Q: The target is a DUF3558 domain-containing protein from Streptomyces.

Target sequence: MRLGTIARGLAPVAAALVGLGALGACSGDLSGEDDPSVNPGSGTAGSAQPGRYSGLPEPCGAVGDDTLRELLPGGDPEVYAGEPMVTYDTGRRVGCSWHLGAETGTHQLSVDLQRVISYDPGVSDDDQAELDFEERADEAGVPVGGADGGSAPPSDDPFAPRPLDGIGDVAFIDDRLTSTNPGERRAVTLAFRNANVLVTVQYTVSTTVADEDLDSGSLQQRAQTVARQLAEGFDS

Starting nanobody, numbered sequentially: QVQLQESGGGLVQPGGSLRLSCAASGDISNLFALGWYRQSPGKQRELVATIWSDGSTYHVYSVKGRFTISRENAKNAWYLQMNSLKPEDTGVYYCHAWFNRTGQSWGQGTQVTVSS

The two are predicted to dock like this:
Amino acid sequence: MRLGTIARGLAPVAAALVGLGALGACSGDLSGEDDPSVNPGSGTAGSAQPGRYSGLPEPCGAVGDDTLRELLPGGDPEVYAGEPMVTYDTGRRVGCSWHLGAETGTHQLSVDLQRVISYDPGVSDDDQAELDFEERADEAGVPVGGADGGSAPPSDDPFAPRPLDGIGDVAFIDDRLTSTNPGERRAVTLAFRNANVLVTVQYTVSTTVADEDLDSGSLQQRAQTVARQLAEGFDS
Amino acid sequence: QVQLQESGGGLVQPGGSLRLSCAASGDISNLFALGWYRQSPGKQRELVATIWSDGSTYHVYSVKGRFTISRENAKNAWYLQMNSLKPEDTGVYYCHAWFNRTGQSWGQGTQVTVSS
Repeated sequence: MRLGTIARGLAPVAAALVGLGALGACSGDLSGEDDPSVNPGSGTAGSAQPGRYSGLPEPCGAVGDDTLRELLPGGDPEVYAGEPMVTYDTGRRVGCSWHLGAETGTHQLSVDLQRVISYDPGVSDDDQAELDFEERADEAGVPVGGADGGSAPPSDDPFAPRPLDGIGDVAFIDDRLTSTNPGERRAVTLAFRNANVLVTVQYTVSTTVADEDLDSGSLQQRAQTVARQLAEGFDS
Repeated sequence: QVQLQESGGGLVQPGGSLRLSCAASGDISNLFALGWYRQSPGKQRELVATIWSDGSTYHVYSVKGRFTISRENAKNAWYLQMNSLKPEDTGVYYCHAWFNRTGQSWGQGTQVTVSS
């Protein structure tokens, strides 16, 4: 794939051909189009194969109301509307967060969806997302790839991060308990990839009561329910 | 208090199969995960496979494709199906449960011997 071009999505842009050709590809192309791979180098016509998804869903509506009420029990209606993430480009990244505070503790949910763009003409957006996800999983210590040398066995601790089947193309979950004296906080992070989109679900519950035990099985199941809804939303 | 009891071990020839069972007595409603471990002669106990309460599983590389961990929902029982057994699979096999609250339970172990 040769970097060309770019750009040019809008018809007739006789005028646009002037400015954009110099910038090395619009639409997300900030770096020069380099060479090697090259290209007319700027980056647009020779660009990588596009990924399966060309946009991202609205994230605050992507989780069902009954699910939000289970994860954030007893909130007023405005809690369930969520707060959209501030982002520079909603075609590349969106997210939403929900927060329920109470005297006995807090519940927080966030979702983050990132559409990956490859800047290497030899690597598709889907393939770049696969590489990016493998790096994230490696940083978490999770053997999600089948590649030799890249996968290590998980810890003997069953609460350590682990892969999950049945959510997106590939997924893992991480579960951490922290003492907050006198209470506790459990943070569940579930990450998955669906083609060229990377998704992170983070569900954190804290309590101010020192003796309350935050149940891993329940919190992980709730995060998985959110992740399944997000994954299903790409294909509906 | 949960108690675990393994069964199904024995002597088998290379290439043969065994099915280990782990039966639990007591309340397992807050069980998070169950693992099978083995201790080979002269070695430390090592993980073989894990099954979590959500049904997900993990098998160590040396047994993947040959061993399968599973749970029978109706019986408070877990299994390790062992196929294509090799002499290096010889050891005492234990089941081990972790609970959502702090707490663990070990079985007493069952001997598996793979020999001509």

A: All structures and effects described here come from a prediction model, and real binding may differ.

Q: The first design is Phe99Tyr, in the nanobody's CDR3, where Phe99 only grazes the target's Phe159. What happens?

A: The edit is expected to reduce affinity. Tyr99 makes no lasting contact, and the nanobody shifts. Its Trp98 and Arg101 gain contacts with the target's Phe159, and Arg101 with Asp157, but its Asn100 loses hydrogen bonds to Asp215 and Gly217, which may outweigh those gains.

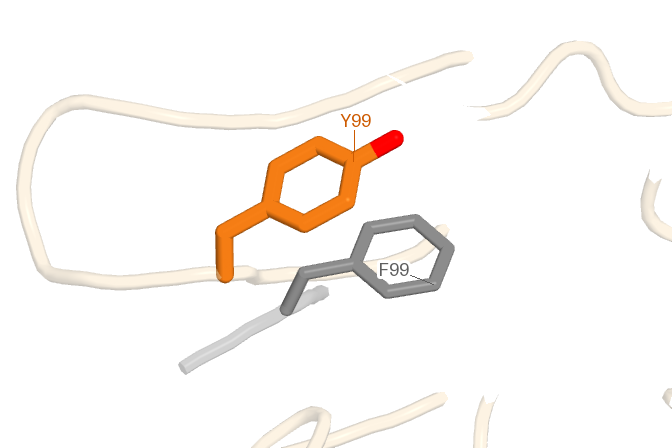
Phe99Tyr, with no target residue close enough to draw; close-ups show old side chains in gray, new ones in orange and target residues in blue. In every panel, a dashed line is a polar contact in that particular model; only those that persist from model to model count as bonds in the text.

Q: Phe32 in CDR1 rests against the target's Pro158, Phe159, Ser216, Gly217 and Gln220. How does Phe32Trp fare?

A: It is strongly disfavored by the calculation, and no reliable binding arrangement emerges. Phenylalanine bridges a target loop and helix here, and the larger indole probably fits that space poorly.

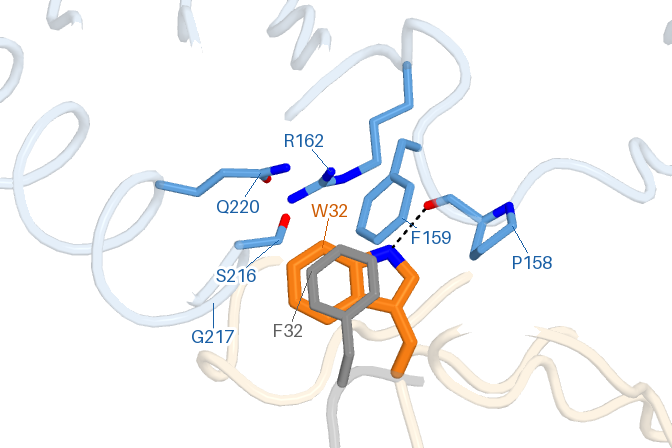
Phe32Trp near the target's Pro158, Phe159, Ser216, Gly217 and Gln220.

Q: Asn100 in CDR3 lies against the target's Asp215 and hydrogen bonds to it and to the Gly217 backbone. What about Asn100Lys?

A: This is expected to reduce affinity sharply, and the model cannot place the nanobody with confidence. A positive charge might seem suited to aspartate, but lysine is probably too long to reproduce these close hydrogen bonds.

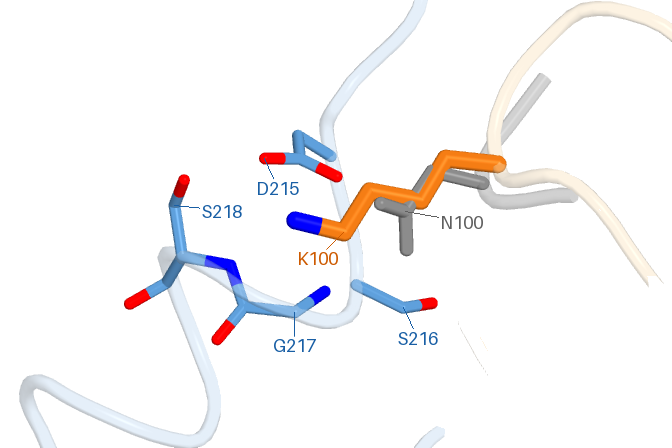
Asn100Lys, laid onto the parent's pose, near the target's Asp215, Ser216 and Gly217.

Q: What does Phe32Leu do to the CDR1 contact with the target's Pro158 loop and Ser216 helix?

A: The calculation strongly disfavors it, leaving the docking uncertain. Leucine is hydrophobic but smaller and not flat. Taken with tryptophan, this suggests that the site selects for shape as well as hydrophobicity.

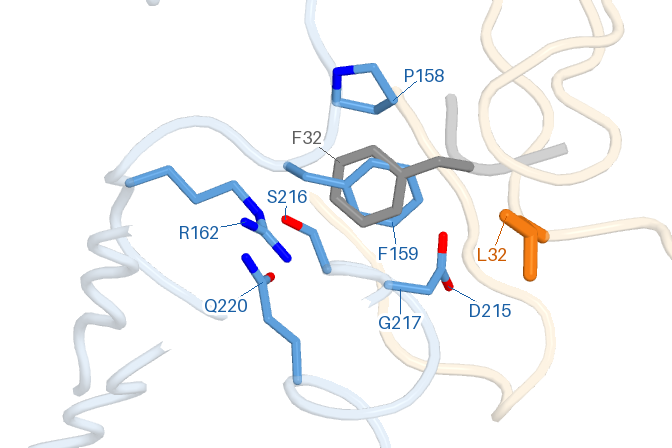
Phe32Leu among the target's Pro158, Phe159, Ser216, Gly217 and Gln220.

Q: And Asn100Ser, at the residue bonded to the target's Asp215 and Gly217?

A: It is expected to enhance affinity, and this design becomes the parent sequence. Ser100 still nestles against Asp215 and hydrogen bonds to it, while its backbone partner becomes Ser216. A short polar side chain seems to fit more comfortably at the start of this helix.

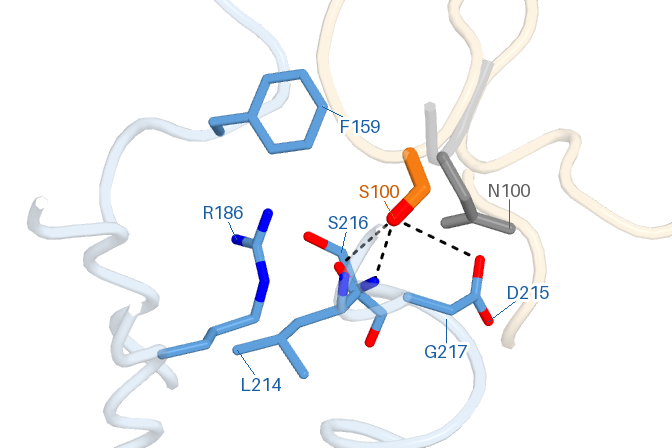
Asn100Ser beside the target's Asp215, Ser216 and Gly217.

Q: Asn30 in CDR1 only brushes the target's Asp215. Does Asn30Ser matter?

A: Predicted affinity is about the same, so the edit is not kept. Serine is equally marginal to Asp215, suggesting that neither residue contributes much.

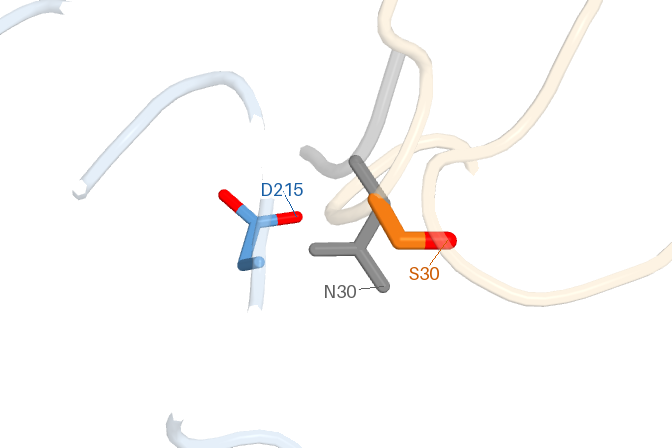
Asn30Ser near the target's Asp215.

Q: Ser53 in CDR2 has only a glancing contact with the target's Gly217. What comes of Ser53Phe?

A: The calculation favors it, and it joins Asn100Ser in the parent sequence. Phe53 lies against Gly217 and Gln220. Glycine has no side chain, so the ring probably covers exposed helix surface that serine left open. Elsewhere, the nanobody's Lys64 gains a hydrogen bond to the target's Asp148 backbone, and its Ser100 loses the one to Ser216.

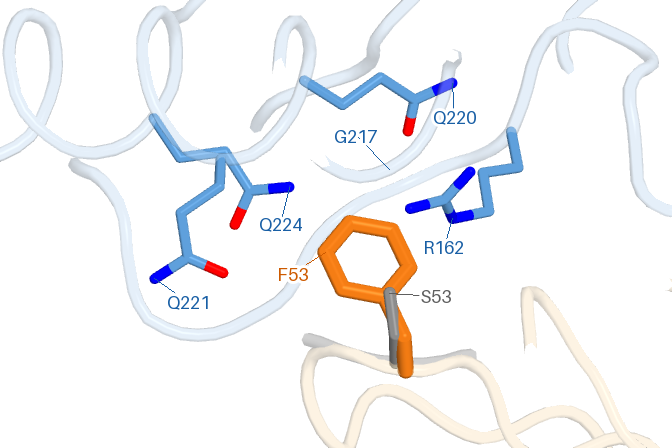
Ser53Phe facing the target's Gly217, Gln220 and Gln221.

Q: In this parent, Phe32 still spans the target's Pro158, Phe159, Ser216, Gly217 and Gln220. How about Phe32Ile?

A: That is expected to reduce affinity greatly. Ile32 keeps only Phe159 and Ser216. The nanobody's Ser100 regains its Ser216 bond, but Ala33, Asp54 and Lys64 lose contacts with the target's Pro158, Gln224 and Asp148, respectively. The branched chain apparently cannot span the site as phenylalanine does.

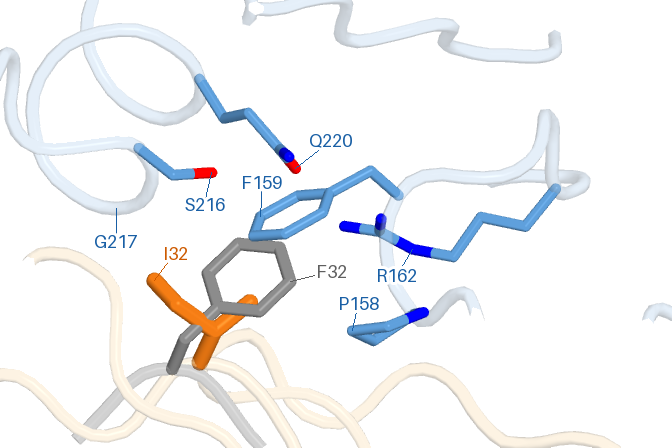
Phe32Ile with the target's Pro158, Phe159, Ser216, Gly217 and Gln220.

Q: Phe53 covers the target's Gly217 and Gln220. What is the outcome of Phe53Ile?

A: It is disfavored by the calculation. Ile53 hardly reaches Gly217 and Gln221. The nanobody's Ser100 backbone gains a bond to the target's Arg186, while the Lys64 bond disappears. A broad ring seems to cover this helix better than either isoleucine or serine.

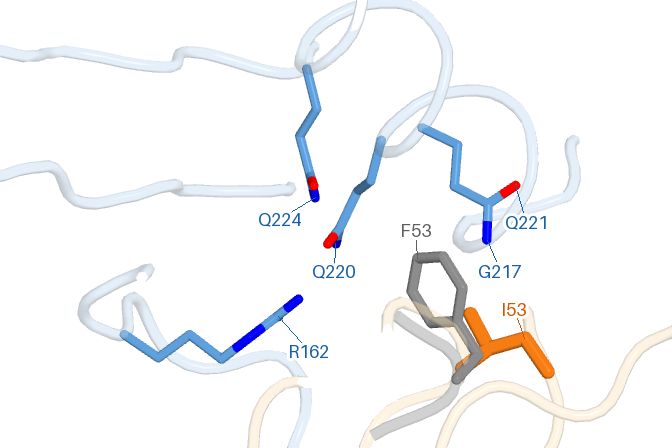
Phe53Ile facing the target's Gly217, Gln220 and Gln221.

Q: Ala33 in CDR1 sits against the target's Pro158. What follows from Ala33Phe?

A: It is expected to reduce affinity severely, and no dependable complex is predicted. Aromatic rings often stack well on proline, but the nanobody's Trp52 and Trp98 already flank this one, probably leaving little room.

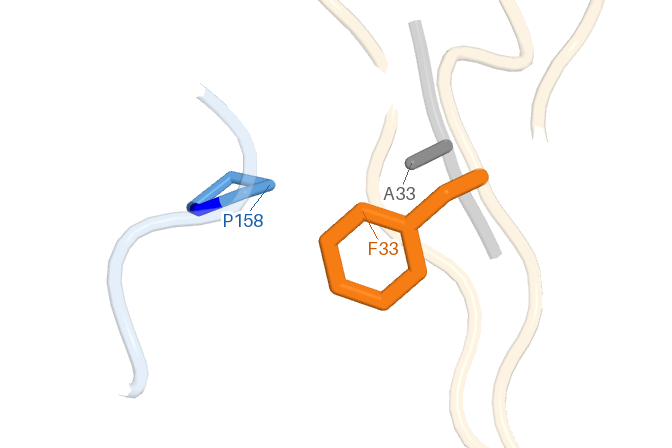
Ala33Phe next to the target's Pro158.

Q: In the current parent, Ser100 hydrogen bonds to the target's Asp215 and Gly217 backbone. What about Ser100Arg?

A: The calculation strongly disfavors it. Arg100 forms a salt bridge with Asp215 and presses against it and Gly217, but the Gly217 hydrogen bond is gone, as is the nanobody's Lys64 bond. As with lysine, charge apparently cannot make up for excess length.

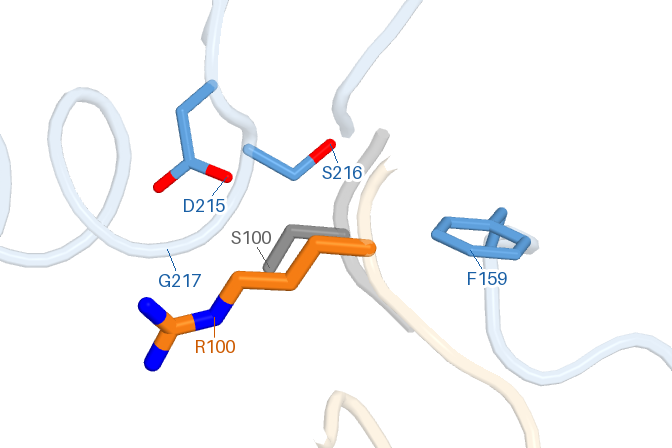
Ser100Arg beside the target's Asp215, Ser216 and Gly217.

Q: Arg101 in CDR3 is barely in reach of the target's Glu212. How does Arg101Lys compare?

A: Expected affinity is essentially unchanged, and the parent keeps arginine. Lys101 settles against the target's Asp215 without apparent benefit, so either long, positive side chain seems acceptable.

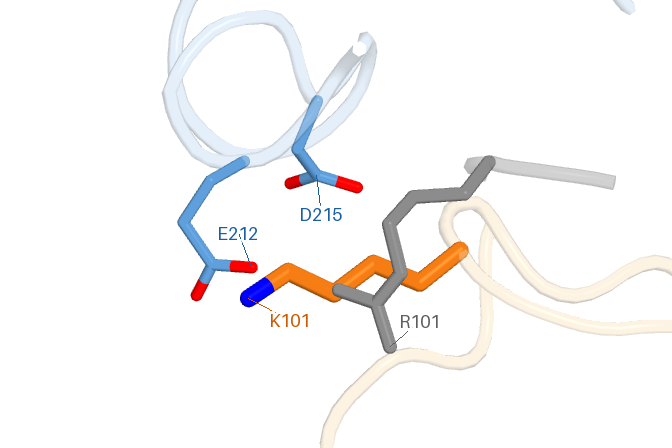
Arg101Lys near the target's Glu212 and Asp215.

Q: Asp54 in CDR2 forms a salt bridge with the target's Arg162, and both touches and hydrogen bonds to Gln224. What does Asp54Asn do?

A: The edit is expected to reduce affinity by a large margin. Asn54 holds no stable contact, the nanobody moves, and its Lys64 bond is lost. Asparagine is nearly the same size but neutral, which points to the negative charge as an anchor.

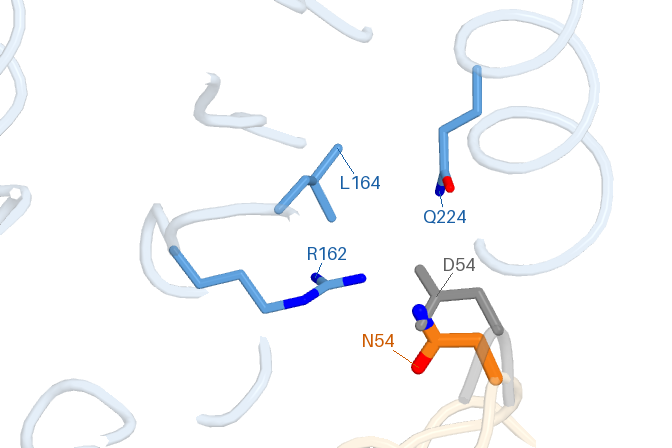
Asp54Asn near the target's Arg162 and Gln224.

Q: What happens with Ala33Tyr, where the nanobody's methyl group meets the target's Pro158?

A: This design is heavily disfavored by the calculation. Tyr33 does contact Pro158, but the nanobody's Trp52 no longer packs there. The added bulk appears to compete with an existing contact.

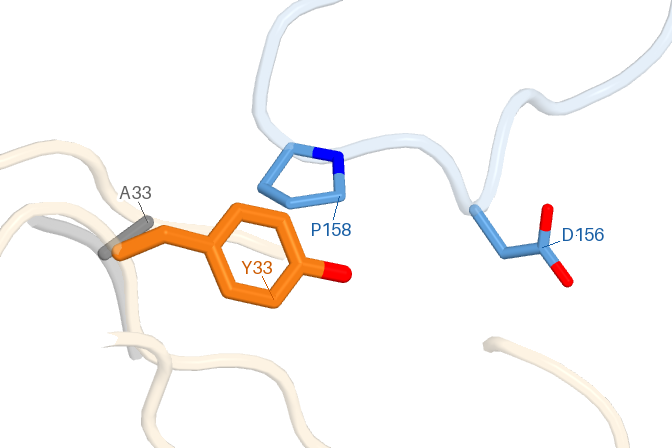
Ala33Tyr with the target's Asp156 and Pro158.

Q: Ser56 in the parent's CDR2 lightly touches the target's Arg162 and Leu164. What is predicted for Ser56Asn?

A: It is expected to enhance affinity and is carried into the parent sequence. Asn56 leans on Leu164 and hydrogen bonds to the Asp165 backbone, probably because the amide reaches farther than serine's hydroxyl. The nanobody's Lys64 bond to Asp148 is lost here too, so it seems dispensable.

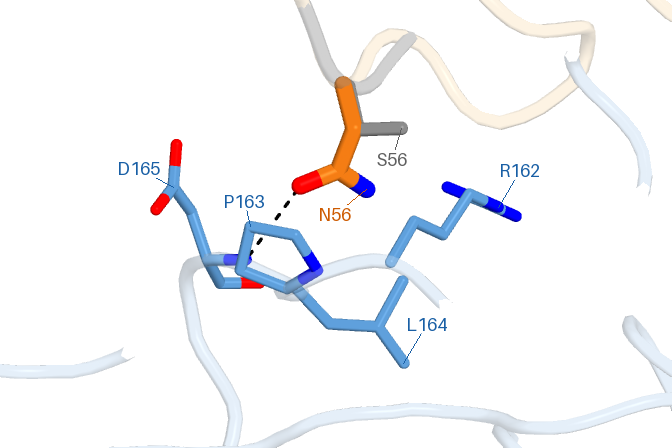
Ser56Asn alongside the target's Arg162, Leu164 and Asp165.

Q: And Ala33Val, again at the contact with the target's Pro158?

A: The calculation strongly disfavors it. Val33 scarcely meets Pro158. The nanobody's Trp52 loses both its packing and its hydrogen bond there, and its Trp98 loses the target's Phe159, although Arg101 gains contact with Asp215. Even modest extra bulk seems to unseat this loop.

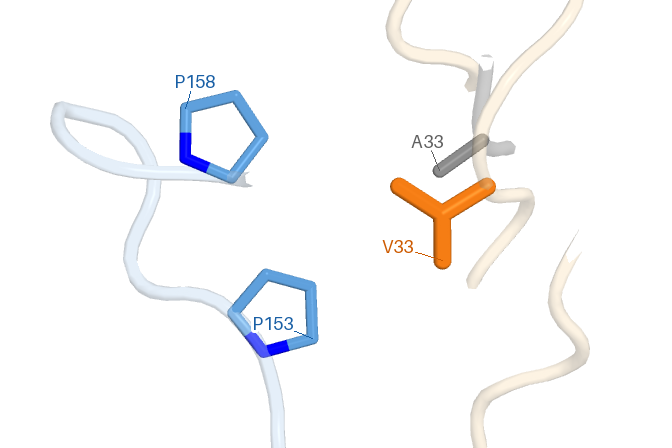
Ala33Val near the target's Pro153 and Pro158.

Q: Which design is best overall?

A: The one carrying Ser53Phe/Ser56Asn/Asn100Ser. It has a confidently modelled interface and is expected to enhance affinity greatly over the start.

Final sequence: QVQLQESGGGLVQPGGSLRLSCAASGDISNLFALGWYRQSPGKQRELVATIWFDGNTYHVYSVKGRFTISRENAKNAWYLQMNSLKPEDTGVYYCHAWFSRTGQSWGQGTQVTVSS

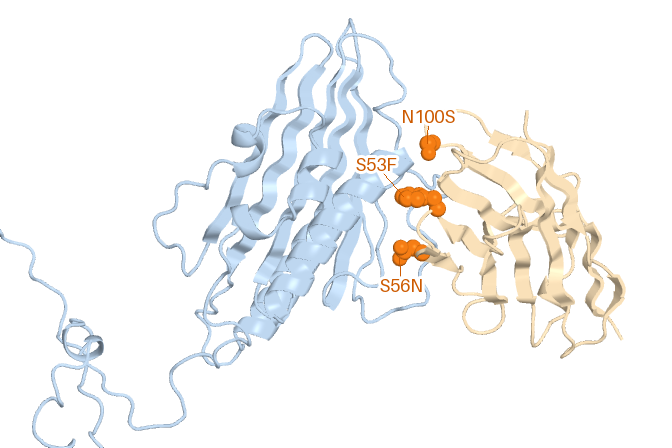
The final complex, with the target pale blue, the nanobody pale orange and the side chains changed by Ser53Phe/Ser56Asn/Asn100Ser as orange spheres.

Q: What does this target want from a binder?

A: The predictions favor a close fit around the target's Pro158 and Phe159 and the nearby helix. On the nanobody, that means phenylalanine at 32 and a small alanine at 33, with Trp52 and Trp98, which were never varied, packing on the same loop.

They also favor an aromatic ring at 53 over the target's Gly217 and Gln220, a negative charge at 54 for Arg162, an amide at 56 reaching Leu164 and the Asp165 backbone, and a short hydrogen-bonding residue at 100 beside Asp215. The nanobody's positions 30 and 101 tolerate conservative edits, though Arg101 pairs with the target's Glu184 in the final model.

The edits to avoid, according to the predictions, are resizing the nanobody's Phe32, enlarging Ala33, swapping the Phe53 ring for isoleucine, neutralizing Asp54, adding a hydroxyl to Phe99, and placing a long, positive side chain at 100.